# Antibody Substitutions Against Bacterial Glutaredoxin

Target, bacterial glutaredoxin: MIRLYQYDTCPYCQRVIRTIESLGLVLGKDVEYVEASYGTPGRAEVVKLGGQSQVPFLVDGTVQMYESADIISYLRSKYT

Starting antibody Fv, numbered sequentially along each chain: VH: QVQLQESGPGLVKPSETLSLTCTVSGFSGSNYFDHWVRQAPGKGLEWLGVIQNNGKKNYNTPFTSRLTISVDTSKNQFSLKLSSVTAADTAVYYCARVVLPGFEHWGQGTLVTVSS VL: EIVLTQSPDFQSVTPKEKVTITCRASQSIEKNLHWYQQKPDQSPKLLIKHASKLESGIPSRFSGSGSGTDFTLTINSLEAEDAATYYCQQSEEWPLTFGQGTKLEIK

Modelled complex:
């Protein structure tokens, strides 16, 4: 299951979420959203895994990455 | 076109340190994973470890005490040191650089023989 | 550590036949499974990533399927040049692991 660290009002996060929806990925089956606004446990986990306090952040097995454009490219490569 | 080339001594004495360098050319990216994989004669592929260009590492469990992987981003090189080698470490050693999962680009491989 | 078990270890095959190779994971790896071809004295060559995504330049007679723990590589009409050893590899967790390999020979 892919994890996307994000928060609702983040414009870059919403670009990734729209791509996930357009690819037909099912919430709770293919993808899980983790709340990661500033000061949340999810934000602390992003820093622990990736070293930077930045979202959107994707984890897919041994893959982890920042940057919405890179995340979108990865998802399209894997699911199309 | 990405090219990888392994270099280093092809013969190493038991108990000494195996040392290899991988030189990468034709790669233009700032985010990548540098892997070492080996294959004993007539055997399967064995993953040894990885280093990211930021220095973060993961080693296969049997090698955690003997293996060091390092990267020199200024030379576009990464290296392998395996200490205290035995005949069981005789293998073809491959390097690979990966941006996304799936080893698309491999070095040609170099045979390292551990023998007195 | 995730163990990948391939079947069969070895298969002697006739050209034009359909060949199926399986890879079973000891725990779910979703679609994080990749297939390689290795010919004698050559580096491995990536065929398929993420269980079913055919790499550019790989003939369409190769296909992959599966998710979770059970995966299949299919060669739909075997050619003589497909004689090789085939490996699966997972990217779900560290350490990365390979299957033990499946050797195909031409009858």
């Amino acid at each position: 299951m892919i994890r996307l660290y994000q928060y609702d009002t983040c414009p870059y996060c919403q670009r990734v979420i729209r791509t996930i929806e357009s690819l037909g990925l099912v919430l709770g089956k293919d993808v899980e959203y983790v709340e990661a606004s500033y000061g949340t446990p999810g934000r602390a986990e992003v820093v622990k895994l990736g070293g930077q306090s930045q979202v959107p952040f994707l984890v897919d097995g041994t893959v982890q990455m920042y940057e919405s454009a890179d995340i979108i490219s990865y998802l399209r490569s894997k699911y199309t | 076109q990405v090219q990888l080339q392994e270099s280093g001594p092809g013969l190493v004495k038991p108990s000494e340190t195996l040392s290899l360098t991988c030189t990468v050319s034709g790669f233009s990216g700032s985010n990548y994973f540098d892997h070492w994989v080996r294959q004993a004669p007539g055997k399967g592929l064995e993953w040894l470890g990885v280093i990211q260009n930021n220095g973060k590492k993961n080693y296969n469990t049997p090698f955690t005490s003997r293996l060091t992987i390092s990267v020199d981003t200024s030379k576009n090189q990464f290296s392998l040191k395996l200490s205290s080698v035995t005949a069981a470490d005789t293998a073809v050693y491959y390097c690979a650089r990966v941006v996304l999962p799936g080893f698309e680009h491999w070095g040609q491989g170099t045979l390292v023989t551990v023998s007195s | 550590e995730i163990v990948l078990t391939q079947s069969p270890d070895f298969q002697s095959v006739t050209p034009k036949e359909k060949v199926t190779i399986t890879c079973r994971a000891s725990q779910s790896i979703e679609k994080n499974l990749h297939w390689y071809q290795q010919k004698p004295d050559q580096s491995p060559k990536l065929l398929i990533k993420h269980a079913s995504k055919l790499e550019s330049g790989i003939p369409s007679r190769f296909s992959g399927s599966g998710s979770g723990t059970d995966f299949t590589l299919t060669i739909n009409s075997l050619e003589a040049e497909d004689a090789a050893t085939y490996y699966c590899q997972q990217s779900e967790e560290w350490p990365l692991t390979f299957g033990q390999g499946t050797k195909l020979e031409i009858k």

All structures and shifts in binding described here are computed predictions, unconfirmed by experiment.

## CDR-H3 and the light-chain loops

Q: Heavy-chain H:Leu100 rests on target Tyr74, and light-chain L:Lys53 hydrogen-bonds to the backbone of target Thr80. What do H:L100F and L:K53L do together?

A: The variant ranks about level, so the start remains the template, our running best. Phenylalanine reaches Met65, Ser73, Tyr74 and Ser77 (target residues carry no prefix), while leucine trades the hydrogen bond for packing on Lys78. Gains and losses may cancel.

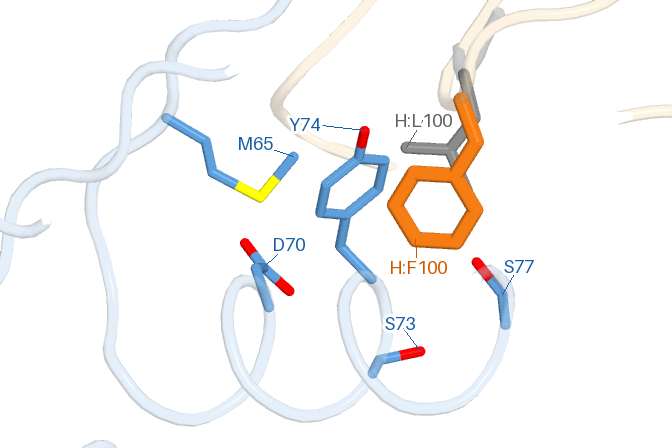
H:L100F near Met65 and Tyr74, with the old side chain gray, the new one orange and target residues blue. Here and below, any dashes link polar atoms that lie close in one sampled model; the text goes by what most predictions agree on, which may be fewer bonds.

Q: L:Asn32 hydrogen-bonds to Asp60 and Lys78. How does L:N32R fare?

A: It is predicted to boost binding and becomes the template. Arginine forms a salt bridge with Asp60, packs against Asp60 and Gly61, and bonds to the Met1 backbone. Fuller engagement of this acidic site probably helps. Elsewhere, H:Asn31 gains contacts.

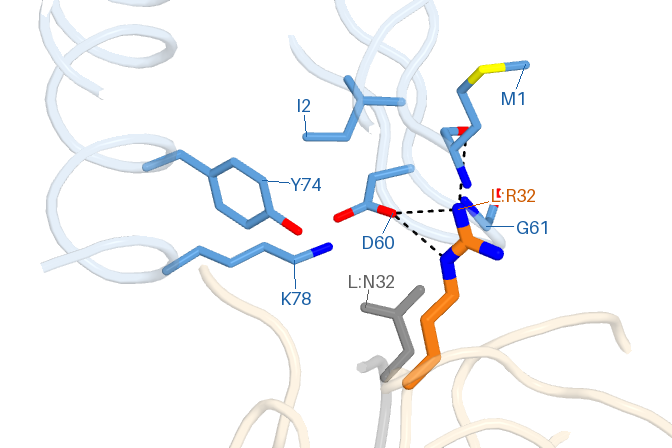
L:N32R beside Met1, Asp60 and Gly61.

Q: L:Glu92 only grazes Gly61 and Thr62. What follows from L:E92K?

A: It ranks far lower. Lysine grazes the same residues, while heavy-chain contacts with Gln64 and Tyr66 disappear. The local contacts do not explain the drop.

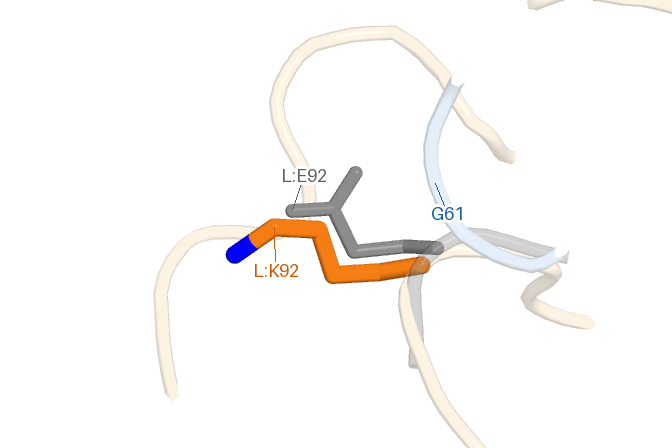
L:E92K beside Gly61.

## The heavy-chain loops and CDR-L3

Q: H:Phe33 lies against Gln64, and H:Leu100 against Tyr74. What about H:F33L with H:L100D?

A: The pair is expected to hurt. H:Leu33 makes no lasting contact, while H:Asp100 keeps Tyr74 and bonds to Ser77. Lost Gln64 contacts or the cost of partly burying a charge could be responsible.

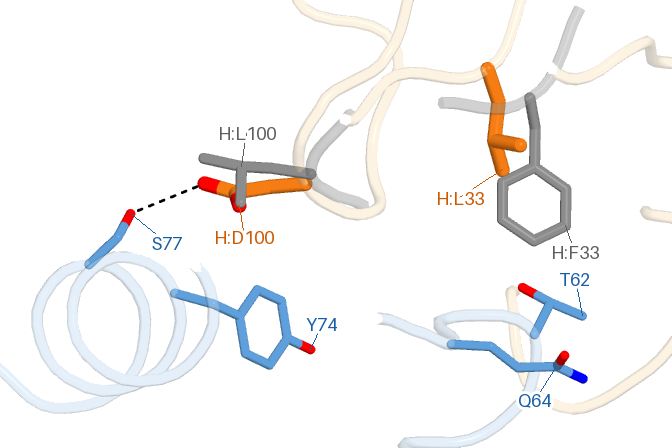
H:F33L and H:L100D with Gln64, Tyr74 and Ser77.

Q: H:Asn31 packs against Met65 and hydrogen-bonds to Asp70 and the Tyr66 backbone. What does H:N31E do?

A: It is predicted to be severely damaging. No reliable pose emerges, so any explanation is tentative, but a longer, negative side chain may be repelled by Asp70.

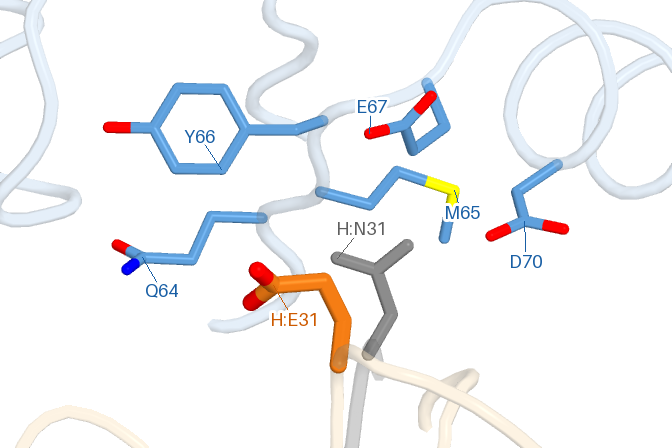
H:N31E laid onto the earlier pose, near Met65, Tyr66 and Asp70.

Q: H:Asn54 bonds to the Gly50 backbone, and H:Pro101 touches Val63 and Tyr74. Where do H:N54Q and H:P101W lead?

A: This variant underperforms in silico. Glutamine now leans on target Gln52. Tryptophan bonds to Tyr74 and packs against it, Ser77 and Lys78, but light-chain contacts there are lost, suggesting that its bulk displaces its neighbors.

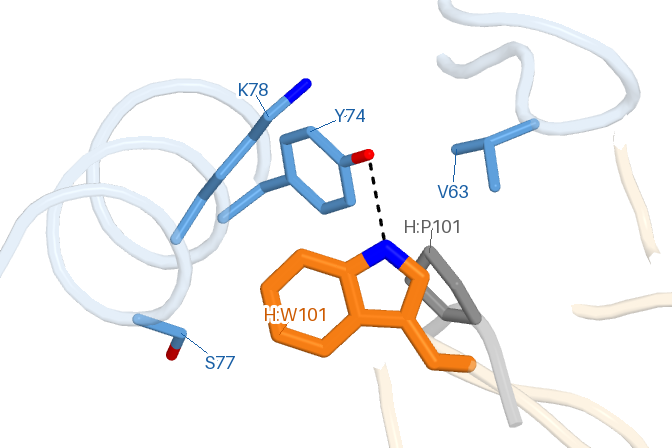
H:P101W among Val63, Tyr74, Ser77 and Lys78.

Q: H:Asn31 engages Met65, Tyr66 and Asp70, while L:Ser91 bonds to Thr62 through its backbone. How do H:N31S and L:S91G compare?

A: They rank far below the template. Glycine preserves the Thr62 bonds, but H:Ser31 has no stable contact. Serine may be too short, though glycine's flexibility could also contribute.

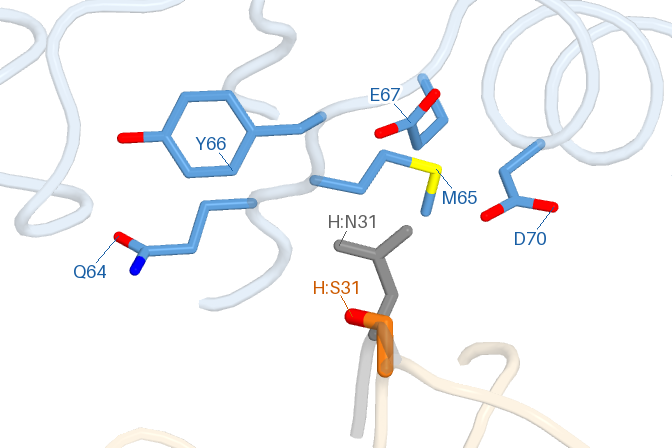
H:N31S near Met65, Tyr66 and Asp70.

Q: H:Ser30 brushes Glu67 and Asp70, and H:Lys56 bonds to the Lys48 backbone. What comes of H:S30K with H:K56G?

A: They are predicted to diminish binding sharply. H:Lys30 only skims Asp70, glycine loses the bond, and H:Asn31 and H:Phe33 shed contacts. Removing the H:Lys56 side chain may let the heavy chain shift, but this round cannot separate the substitutions.

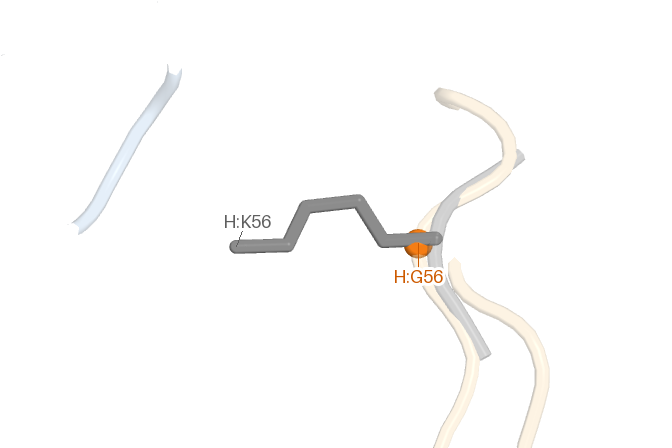
H:K56G, with the old binder laid onto the new pose and no target residue close enough to draw.

Q: H:Asn31 meets Met65, Tyr66 and Asp70, and H:Phe33 meets Gln64. What happens with H:N31D and H:F33Y?

A: The design underperforms badly in silico. Aspartate scarcely reaches Met65, and tyrosine only brushes Thr62 through Gln64. Aspartate lacks asparagine's donor amide and may repel Asp70, while tyrosine's share is unknown.

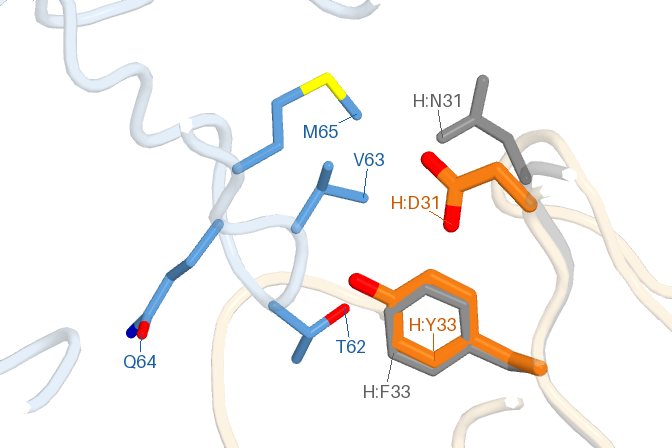
H:N31D and H:F33Y near Gln64 and Met65, with the old binder laid onto the new pose.

Q: H:Asn54 bonds to Gly50, and L:Trp94 covers Thr62. How does H:N54A with L:W94Y rank?

A: It ranks lower. Tyrosine keeps the packing and adds a bond to the Thr62 backbone, but alanine loses contact. A looser heavy-chain hold on Gly50, Gln64 and Tyr66 plausibly outweighs the new bond.

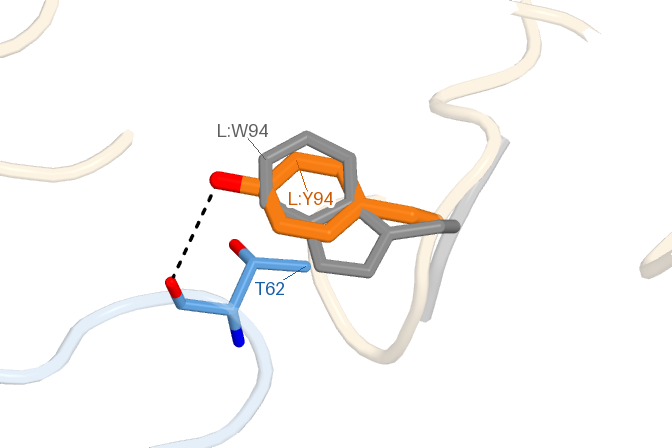
L:W94Y beside Thr62.

Q: L:Glu92 skims Gly61 and Thr62, where L:Trp94 also sits. What do L:E92Q and L:W94L bring?

A: They are expected to hurt greatly. Both positions keep their contacts, so these offer little explanation. Losses at H:Asn31 and H:Phe33 hint that CDR-L3 influences how the heavy chain sits.

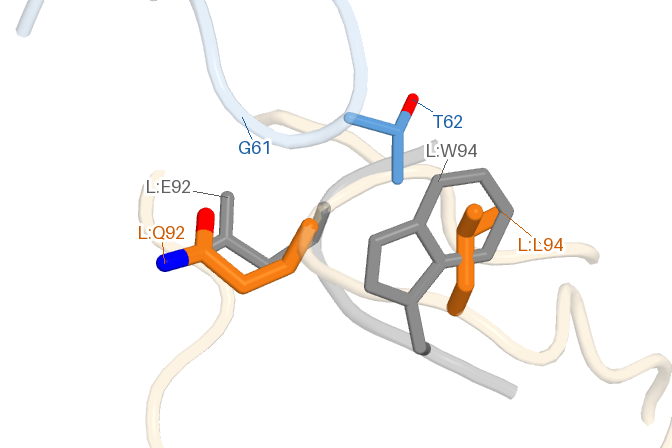
L:E92Q and L:W94L beside Gly61 and Thr62.

Q: H:Ser30 lightly touches Glu67 and Asp70, and H:Phe33 rests on Gln64. What about H:S30K with H:F33Q?

A: The pair outperforms in silico, and both substitutions enter the template. Glutamine bonds to the Thr62 backbone, lysine grazes Glu67, and H:Asn54 gains contacts with Leu49 and Gly50. An amide may suit the exposed backbone better than a phenyl ring, though neither substitution is tested alone.

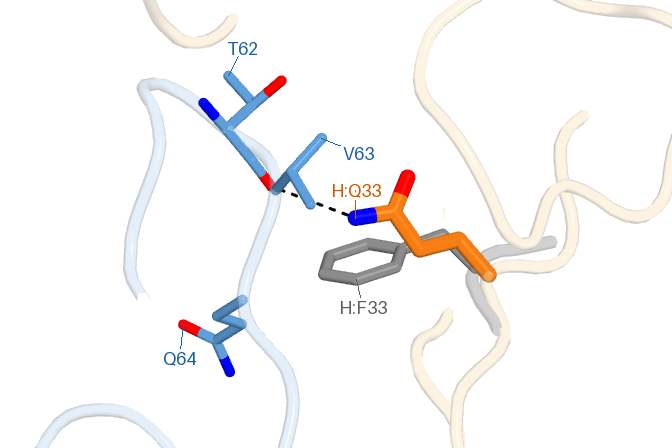
H:F33Q with Thr62, Val63 and Gln64.

Q: H:Asn31 retains Met65, Tyr66 and Asp70, and H:Asn54 now bonds to the Leu49 and Gly50 backbones. What do H:N31S and H:N54S do?

A: Together they are predicted to diminish binding. Both serines make only glancing contact. Shortening position 31 is a plausible cause, since the earlier H:Ser31 variant also loses those bonds.

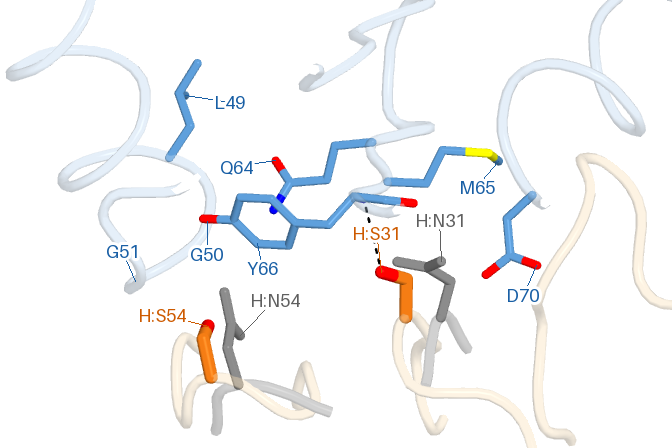
H:N31S and H:N54S with Leu49, Gly50, Met65 and Asp70.

## Around Asp60, Thr62 and Lys78

Q: L:Lys31 has no lasting contact, and the L:Ser91 backbone bonds to Thr62. How do L:K31D and L:S91L fare?

A: They are predicted to be advantageous, and both join the template. Aspartate forms a salt bridge with Lys78, despite lying near the like-charged Asp60. Leucine keeps the Thr62 bonds, while H:Leu100 moves onto Val63 and H:Pro101 onto Asp70 and Ser73. Either the charge pairing or the repacking could account for the gain.

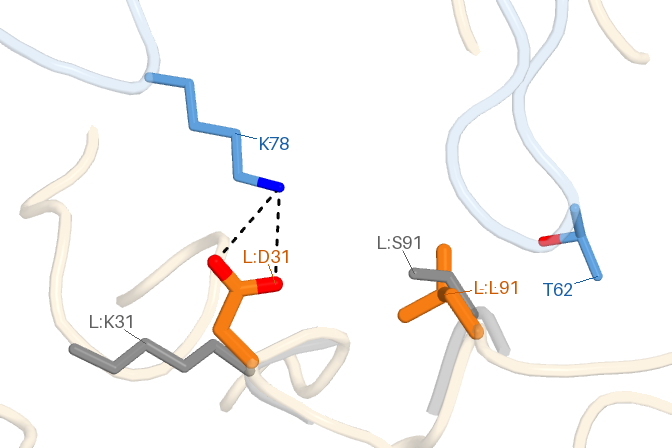
L:K31D and L:S91L with Thr62 and Lys78.

Q: L:Glu93 brushes Thr62, and L:Trp94 packs against it. What follows from L:E93N and L:W94S?

A: The variant ranks lower. Both new residues only graze Thr62, and H:Asn54 loses its Leu49 bond. Serine is probably too small to replace the ring's packing.

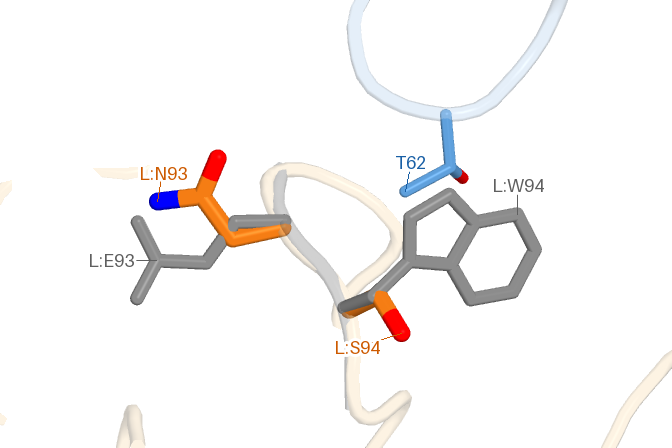
L:E93N and L:W94S beside Thr62.

Q: L:Asp31 pairs with Lys78, close to Asp60. What does L:D31E do?

A: It is predicted to be tolerated, ranking about the same, and the template stays. Glutamate keeps both charge interactions and adds packing on Lys78, suggesting that length matters little here.

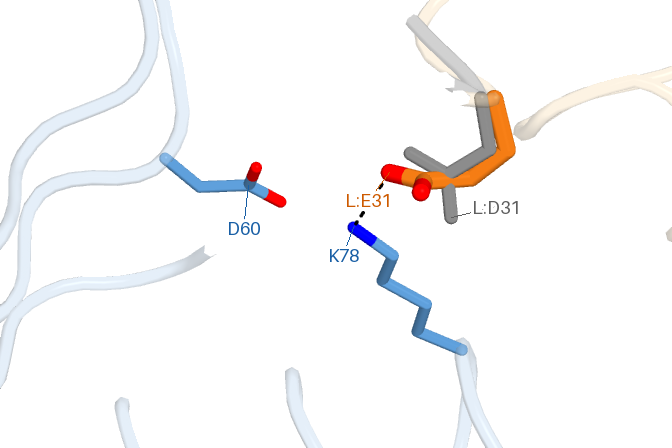
L:D31E with Asp60 and Lys78.

Q: H:Asn54 bonds to Leu49 and Gly50, while L:Arg32 engages Met1, Asp60 and Gly61. Where do H:N54S and L:R32H land?

A: They rank roughly level, leaving the template unchanged. Serine rests on Gly50 without the backbone bonds. Histidine hydrogen-bonds to Asp60 and packs against it and Gly61, so a salt bridge may be dispensable if those contacts persist.

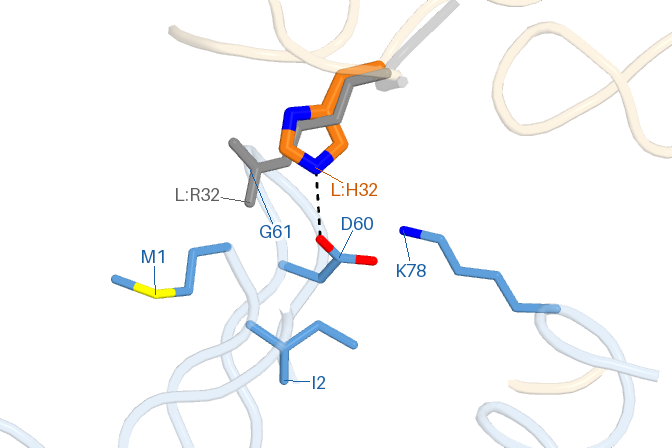
L:R32H near Met1, Asp60 and Gly61.

## The whole interface

The best design carries H:S30K, H:F33Q, L:K31D, L:N32R and L:S91L, and ranks far higher than the start, with a confidently predicted interface.

Its sequence: VH: QVQLQESGPGLVKPSETLSLTCTVSGFSGKNYQDHWVRQAPGKGLEWLGVIQNNGKKNYNTPFTSRLTISVDTSKNQFSLKLSSVTAADTAVYYCARVVLPGFEHWGQGTLVTVSS VL: EIVLTQSPDFQSVTPKEKVTITCRASQSIEDRLHWYQQKPDQSPKLLIKHASKLESGIPSRFSGSGSGTDFTLTINSLEAEDAATYYCQQLEEWPLTFGQGTKLEIK

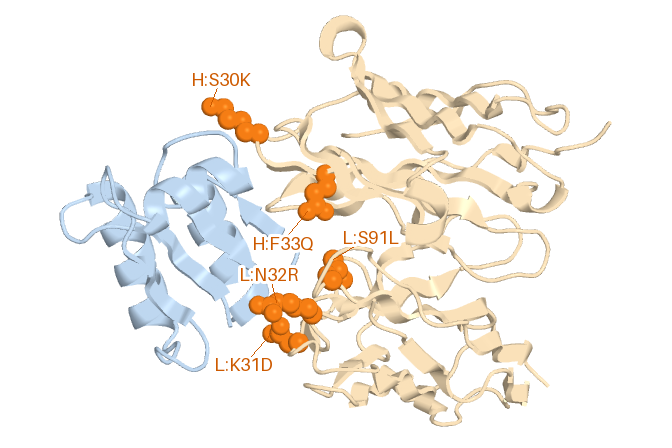
The final complex, with the target pale blue, the binder pale orange and side chains differing from the start as orange spheres.

On the light chain, the predictions favor a sizable hydrogen-bond donor at position 32, arginine or perhaps histidine, against Asp60 and Gly61. Either acidic residue at position 31 can pair with Lys78. Thr62 is held by the L:Leu91 backbone and by packing from L:Trp94 and L:Leu96.

On the heavy chain, they favor neutral amides: H:Asn31 for Met65, Tyr66 and Asp70, and H:Gln33 for the Thr62 backbone, with H:Asn54 apparently more replaceable. H:Leu100 and H:Pro101 supply compact nonpolar packing around Val63, Met65 and Tyr74.

The clearest things to avoid are glutamate in place of H:Asn31 and lysine in place of L:Glu92. Paired substitutions also argue, less directly, against shrinking H:Asn31, replacing H:Lys56 or L:Trp94, and putting an acid or a tryptophan into the CDR-H3 contact.